# A minibinder against a DUF3081 family protein

The surface our binder covers is made of a helix, several strands and the loops between them, with a mix of hydrophobic and polar side chains. It belongs to a DUF3081 family protein from Marinobacterium.

The target: MEHRFSVVSALKAFNRITQRGEKGAEGHVLDGVTARAEYDGYTVSMTDGRVTLYIYFHNKYKFDFERSADLDRFMETLERLSE

Our starting binder, 94 residues long: EEIVEKLEYKGPNADFYLERFSNGRYRLIIFLKKNGKEIKKIVIDFPAEDQGILSDIFEKEAKKVFSEKELEIAEEGLLDILLLILIREVARNQ

This is the structural model for those sequences.
């Protein structure tokens, strides 16, 4: 089920956003996605305002979303940013 | 070019040692192991902006001595190192 999503690709997208995105109060923003390090010092997150992806140590992650269509759109954006 | 931080991750078949330098560069030292014994050493010196190449270098070198299963086990440590670097770089760039 998760073969299209990979933590490696998500971290590449995160790196792209923090390197090329505009710095704001909530983190760096690129293509409508905000990337930031969470205050706990062990989590990074990316959000487009409807979907949030949290990445933890040990290759763990969590998506927070209400609608699958929102998730699909978010995943497409992340895939493009990881290129 | 002084070492300002050292971090390590010790896994079942790979040990990772990350050194962060005062000039913003990193050194990642990886010891691949079989039966608790070192069989290969990988050393990567890189600036923070090049961290995106680490998984490619690791995979290329580790495939020379590890099966696909062994590689998957070892990559868990690499991904933790990548996450740590990203957290440090976000803090530094804010």
């Amino acid at each position: 089920m998760e073969h299209r999503f990979s933590v490696v690709s998500a971290l590449k997208a995160f790196n792209r956003i923090t390197q090329r995105g505009e710095k704001g109060a909530e983190g760096h923003v690129l293509d409508g996605v905000t990337a930031r390090a969470e205050y706990d010092g062990y989590t990074v997150s990316m959000t487009d305002g409807r979907v949030t992806l949290y990445i933890y140590f040990h290759n763990k992650y969590k998506f927070d979303f209400e609608r699958s269509a929102d998730l699909d759109r978010f995943m497409e954006t992340l895939e493009r940013l990881s290129e | 070019e002084e070492i300002v931080e050292k971090l390590e991750y010790k896994g079942p078949n790979a040990d990772f040692y990350l050194e962060r330098f005062s000039n913003g560069r990193y050194r990642l030292i990886i010891f691949l192991k079989k039966n608790g014994k070192e069989i290969k050493k990988i050393v990567i010196d890189f600036p923070a902006e090049d961290q995106g190449i680490l998984s490619d270098i690791f995979e290329k070198e580790a495939k020379k001595v590890f099966s696909e299963k062994e590689l998957e086990i070892a990559e868990e440590g690499l991904l933790d190192i990548l996450l740590l670097i990203l957290i440090r770089e976000v803090a530094r760039n804010q």

All the structures and effects here come from computation, and none from experiment. Each variant is built on the best design so far, the reference, and compared with it.

## Along the binder's second helix

We begin with leucine 79 to phenylalanine. Compared with the reference, this binder shows no real change in predicted affinity. Leucine rests against the target's Val8, and the ring also reaches Val7 and Asn59. New contacts appear elsewhere too, without any clear benefit.

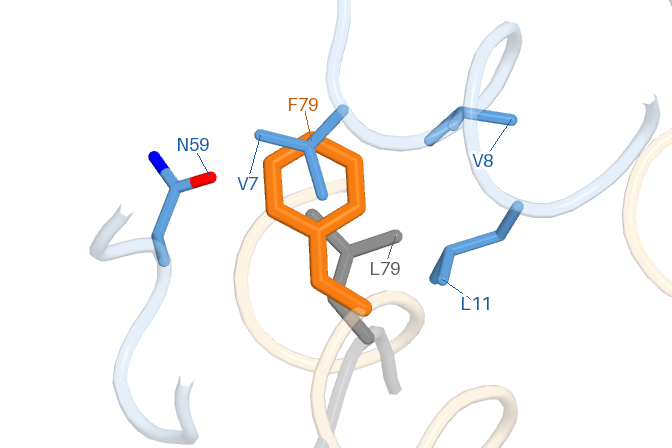
Leucine 79 to phenylalanine beside Val7, Val8, Leu11 and Asn59, with the old side chain gray, the new one orange and target residues blue. Throughout, dashed lines are the polar contacts of just the one model drawn; a bond that most other predictions lack is treated as absent in the text.

If the binder takes on glutamate 76 to serine and leucine 83 to serine, its engagement is expected to be severely impaired. No reliable complex emerges. Glu76 only grazes the target, whereas Leu83 nestles against its Val44, Tyr56 and Phe57. A small polar residue in that hydrophobic spot is the likelier culprit, though the swaps come together.

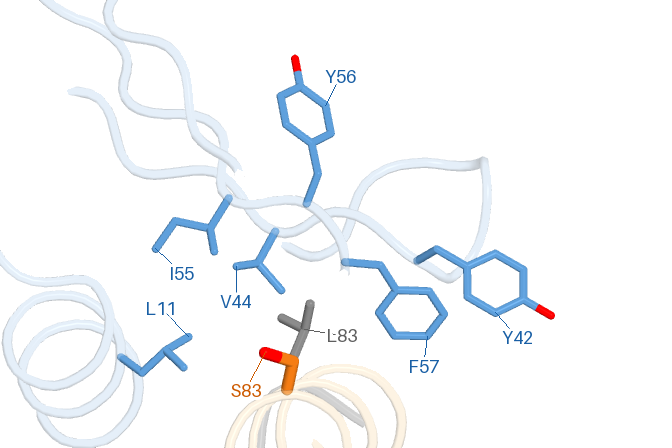
Leucine 83 to serine, among the target's Val44, Tyr56 and Phe57.

## The first helix and its neighbors

The variant with glutamine 51 to methionine and isoleucine 53 to lysine is predicted to bind more avidly, and becomes the reference. The contacts don't explain why. Methionine touches the target's Asn15 less than glutamine does, position 53 has no lasting contact either way, and the binder's Ile87 loses the target's Phe57.

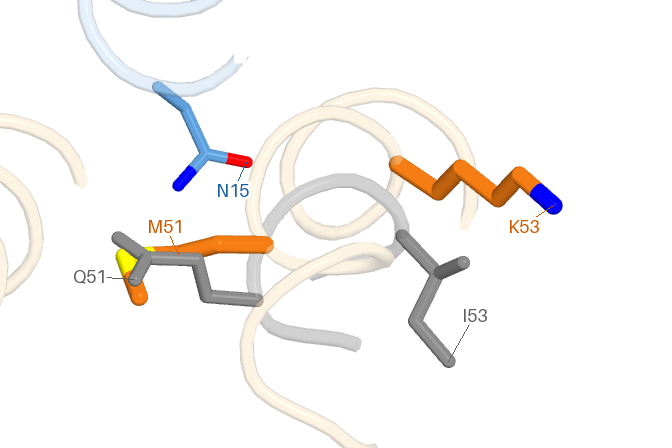
Glutamine 51 to methionine and isoleucine 53 to lysine, with the target's Asn15.

What about lysine 63 to arginine? Predicted engagement is comparable, so the reference stands. The charge is conserved, and neither side chain holds on to the target.

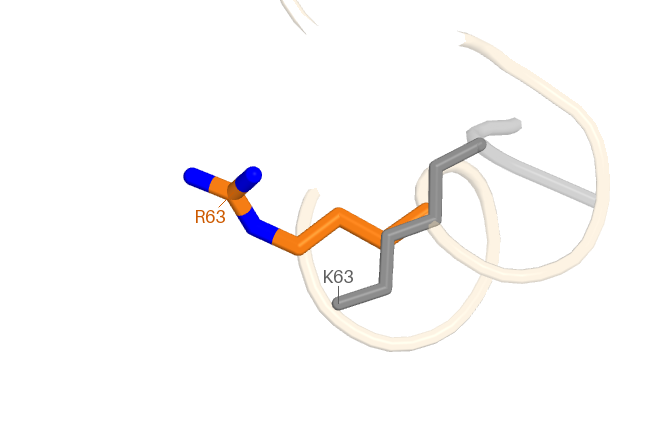
Lysine 63 to arginine, with no target residue near enough to draw.

Adding glycine 52 to lysine and leucine 83 to alanine should make predicted binding much weaker. The binder finds no convincing placement. Alanine probably leaves a gap where leucine meets the target's Val44, Tyr56 and Phe57, but lysine may also crowd the target's Lys12, which glycine just brushes.

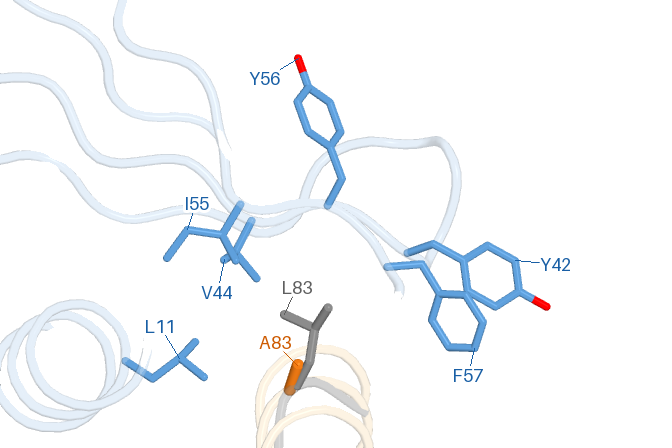
Leucine 83 to alanine, facing the target's Val44, Tyr56 and Phe57.

Compared with the reference, the binder carrying glutamate 49 to serine and leucine 83 to tryptophan shows a large loss of predicted affinity. Serine settles against the target's Gln19. Tryptophan keeps Tyr56 and Phe57, trades Val44 for Tyr42 and Ile55, and hydrogen-bonds to the Ile55 backbone. With the smaller replacements, this suggests a pocket sized for leucine, although no variant changes position 83 alone.

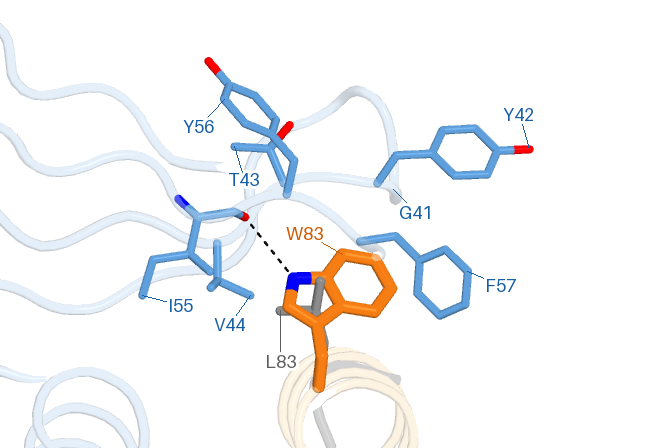
Leucine 83 to tryptophan, with the target's Tyr42, Val44, Ile55, Tyr56 and Phe57.

## Across the interface, from His58 to Lys23

If the binder takes on aspartate 80 to phenylalanine, modelled engagement is badly impaired. Aspartate lies against the target's Phe57 and hydrogen-bonds to both the backbone and side chain of His58. Phenylalanine can make neither bond, which may be why no dependable complex forms.

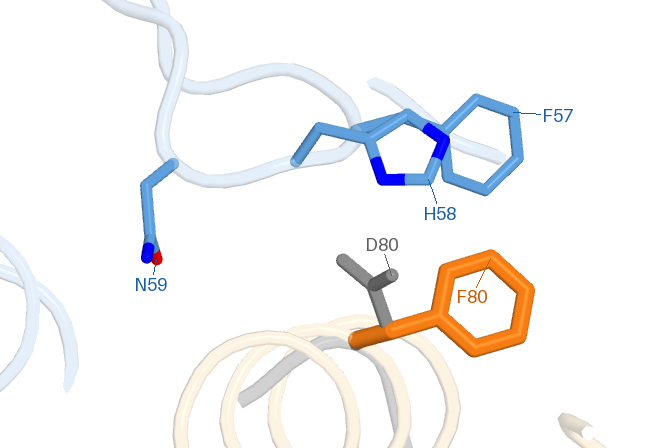
Aspartate 80 to phenylalanine, near the target's Phe57, His58 and Asn59.

The leucine 86 to methionine variant is expected to bind more avidly, and we carry it forward. Both side chains meet the target's Leu11, Phe14 and Asn15. With the partners unchanged, we can only infer that the flexible, still hydrophobic methionine fits them better.

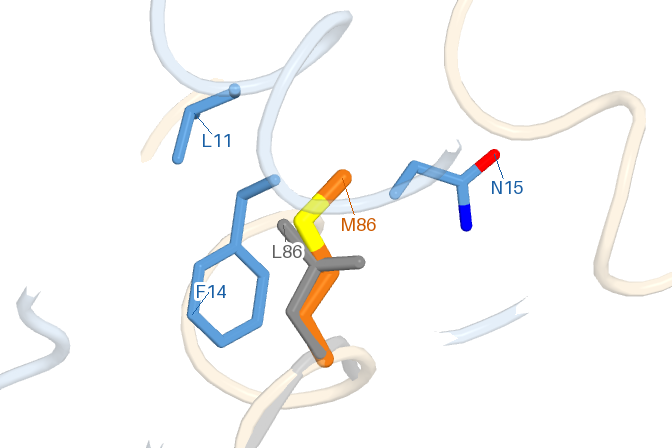
Leucine 86 to methionine, against the target's Leu11, Phe14 and Asn15.

For glutamine 94 to asparagine, predicted engagement is about level with the reference, which we keep. Either amide, at the very end of the binder, merely skims the target's Lys23.

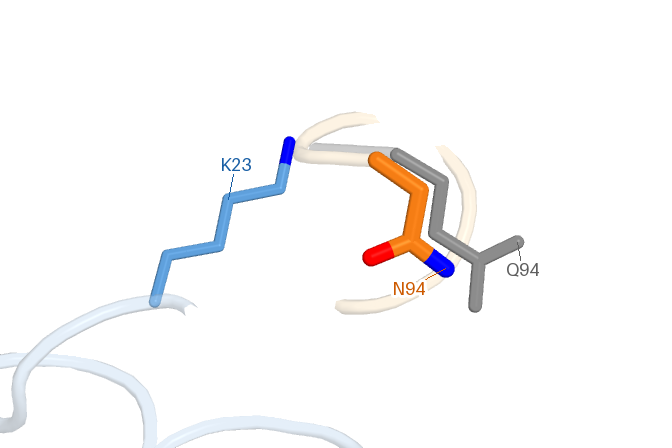
Glutamine 94 to asparagine, beside the target's Lys23.

Adding alanine 48 to leucine and aspartate 80 to leucine is expected to make binding far weaker. In the reference, the Ala48 backbone hydrogen-bonds to the target's Asn15, and Asp80 holds His58. The variant has no trustworthy bound structure. Leucine cannot replace aspartate's hydrogen bonds, but this pair alone doesn't settle the blame.

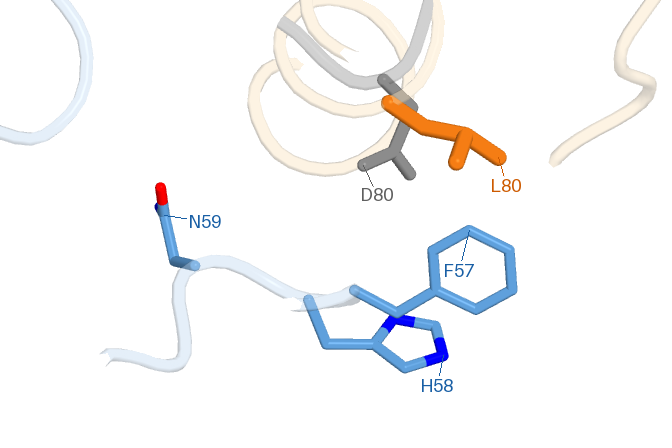
Aspartate 80 to leucine, with the target's Phe57, His58 and Asn59.

## Around the target's helix

Compared with the reference, the binder carrying methionine 86 to threonine and isoleucine 87 to methionine shows a steep drop in predicted affinity. Threonine keeps the target's Phe14 and hydrogen-bonds to Asn15, but no longer reaches Leu11. Position 87 keeps Gly41 and Tyr42 while exchanging Val44 for Ala37. The binder's Ala48 and Val90 also lose contacts. Poorer hydrophobic packing is plausible, from either swap.

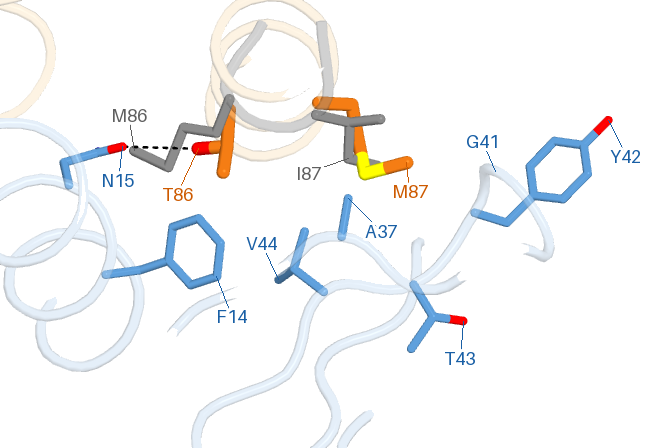
Methionine 86 to threonine and isoleucine 87 to methionine, with the target's Phe14, Asn15, Ala37, Gly41, Tyr42 and Val44.

If the binder takes on serine 22 to lysine and methionine 86 to glutamine, engagement is predicted to be impaired. Position 22 stays clear of the target. Glutamine still touches Phe14 and Asn15, but replaces packing on Leu11 with hydrogen bonds to the target's backbone. Like the threonine variant, this hints that polar bonds are poor compensation for hydrophobic contact here.

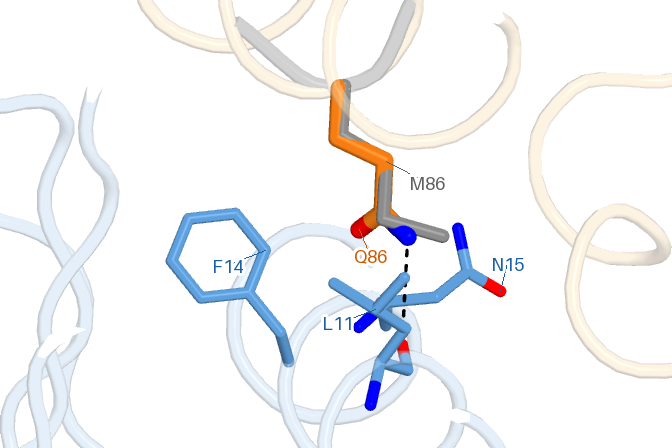
Methionine 86 to glutamine, beside the target's Leu11, Phe14 and Asn15.

The methionine 51 to serine variant is predicted to bind less avidly than the reference. Both residues only brush the target's Asn15, yet the binder's Ala48 loses its hydrogen bond, Met86 loses Leu11 and Val90 loses Thr18, while contacts form with Phe57 and Asn59. Perhaps methionine helps seat the binder against the target's helix indirectly.

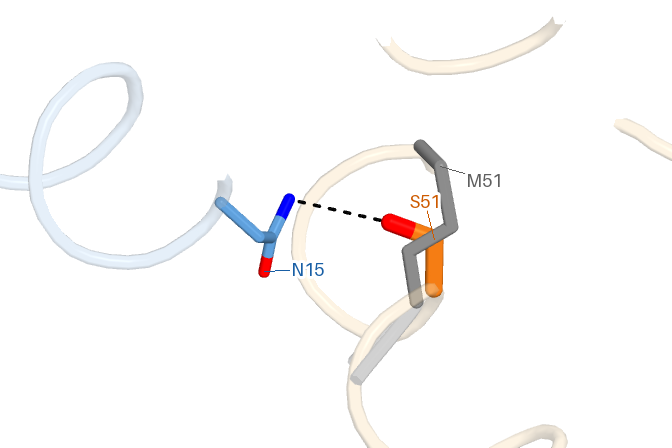
Methionine 51 to serine, near the target's Asn15.

## Toward the target's strands and loops

With leucine 82 to lysine and asparagine 93 to alanine, predicted engagement is reduced. Position 93 keeps its hydrogen bond to the target's Lys23, since that comes from the backbone. Position 82 gives up a faint touch on Leu11. The binder gains contacts around the target's Gly41, Thr43 and Phe57, but loses the Ala48 hydrogen bond and the salt bridge from its Asp56 to the target's Lys12. Those losses may account for the result.

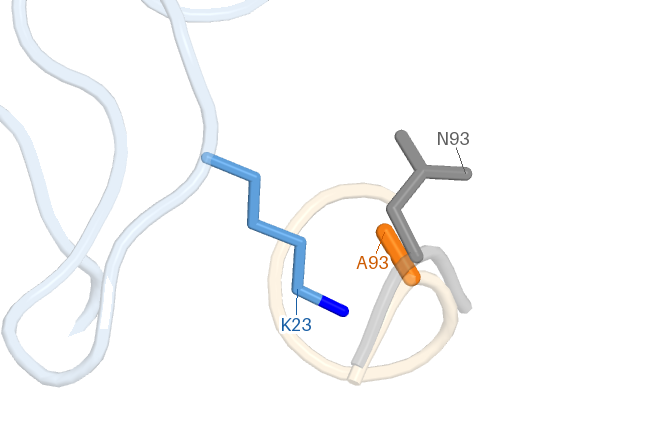
Asparagine 93 to alanine, beside the target's Lys23.

Adding aspartate 80 to leucine by itself makes computed binding much weaker. Leucine still lies on the target's Phe57, but every contact with His58 is gone. So this swap could explain the earlier pair's result unaided, and it agrees with phenylalanine: hydrophobic contact apparently cannot replace these hydrogen bonds.

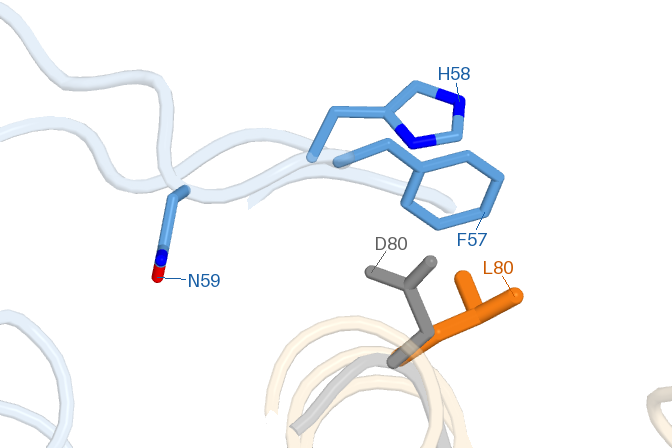
Aspartate 80 to leucine, alongside the target's Phe57, His58 and Asn59.

Compared with the reference, the binder carrying serine 67 to glutamine and isoleucine 87 to valine shows a gain in predicted affinity, and takes its place. Position 67 makes no stable contact before or after. Valine keeps the target's Gly41, releases Tyr42 and Val44, and picks up Ala37. Meanwhile the binder's Tyr9 meets Phe57, Leu79 meets Asn59 and Leu84 meets Tyr42. The smaller residue may let its neighbors settle in, though we cannot credit either swap separately.

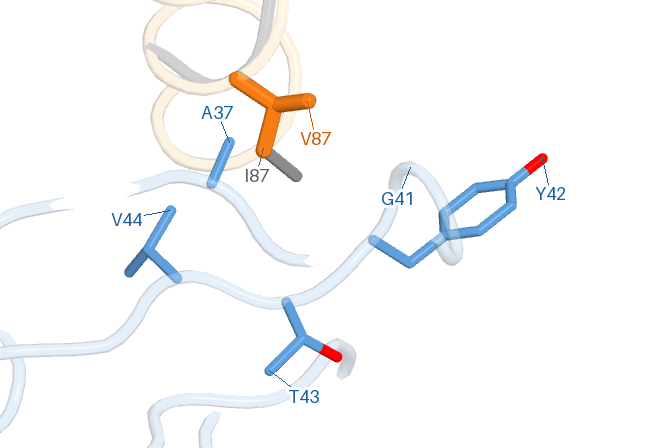
Isoleucine 87 to valine, among the target's Ala37, Gly41, Tyr42 and Val44.

## What this surface asks for

That variant is our best overall, confidently modelled and predicted to bind far better than the start. It carries Met51, Lys53, Gln67, Met86 and Val87.

Its sequence: EEIVEKLEYKGPNADFYLERFSNGRYRLIIFLKKNGKEIKKIVIDFPAEDMGKLSDIFEKEAKKVFQEKELEIAEEGLLDILLLIMVREVARNQ

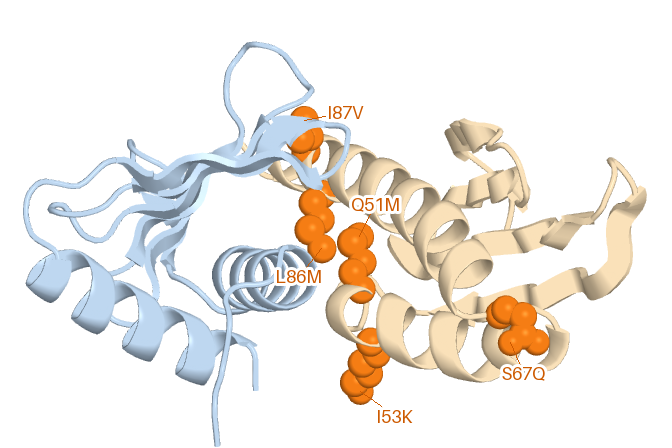
The final complex, with the target pale blue, the binder pale orange and side chains that differ from the start as orange spheres.

The predictions favor an interface carried by the binder's second helix. They favor aspartate at 80, hydrogen-bonded to the target's His58, and leucine at 83, against Val44, Tyr56 and Phe57. They favor methionine at 86, over Leu11 and Phe14, and, more tentatively, a compact valine at 87, by Ala37 and Gly41.

The binder's Leu79, Leu84 and Val90 extend that hydrophobic face. Around it, the preferred design keeps methionine at 51, the Asp56 salt bridge, and backbone hydrogen bonds from positions 48 and 93. Positions 63, 79 and 94 tolerate the similar residues tried.

The predictions argue against hydrophobic replacements at 80 and serine at 51. On the evidence of paired swaps, they also discourage much smaller or larger residues at 83 and polar ones at 86. Extra contacts alone are no promise of tighter predicted binding.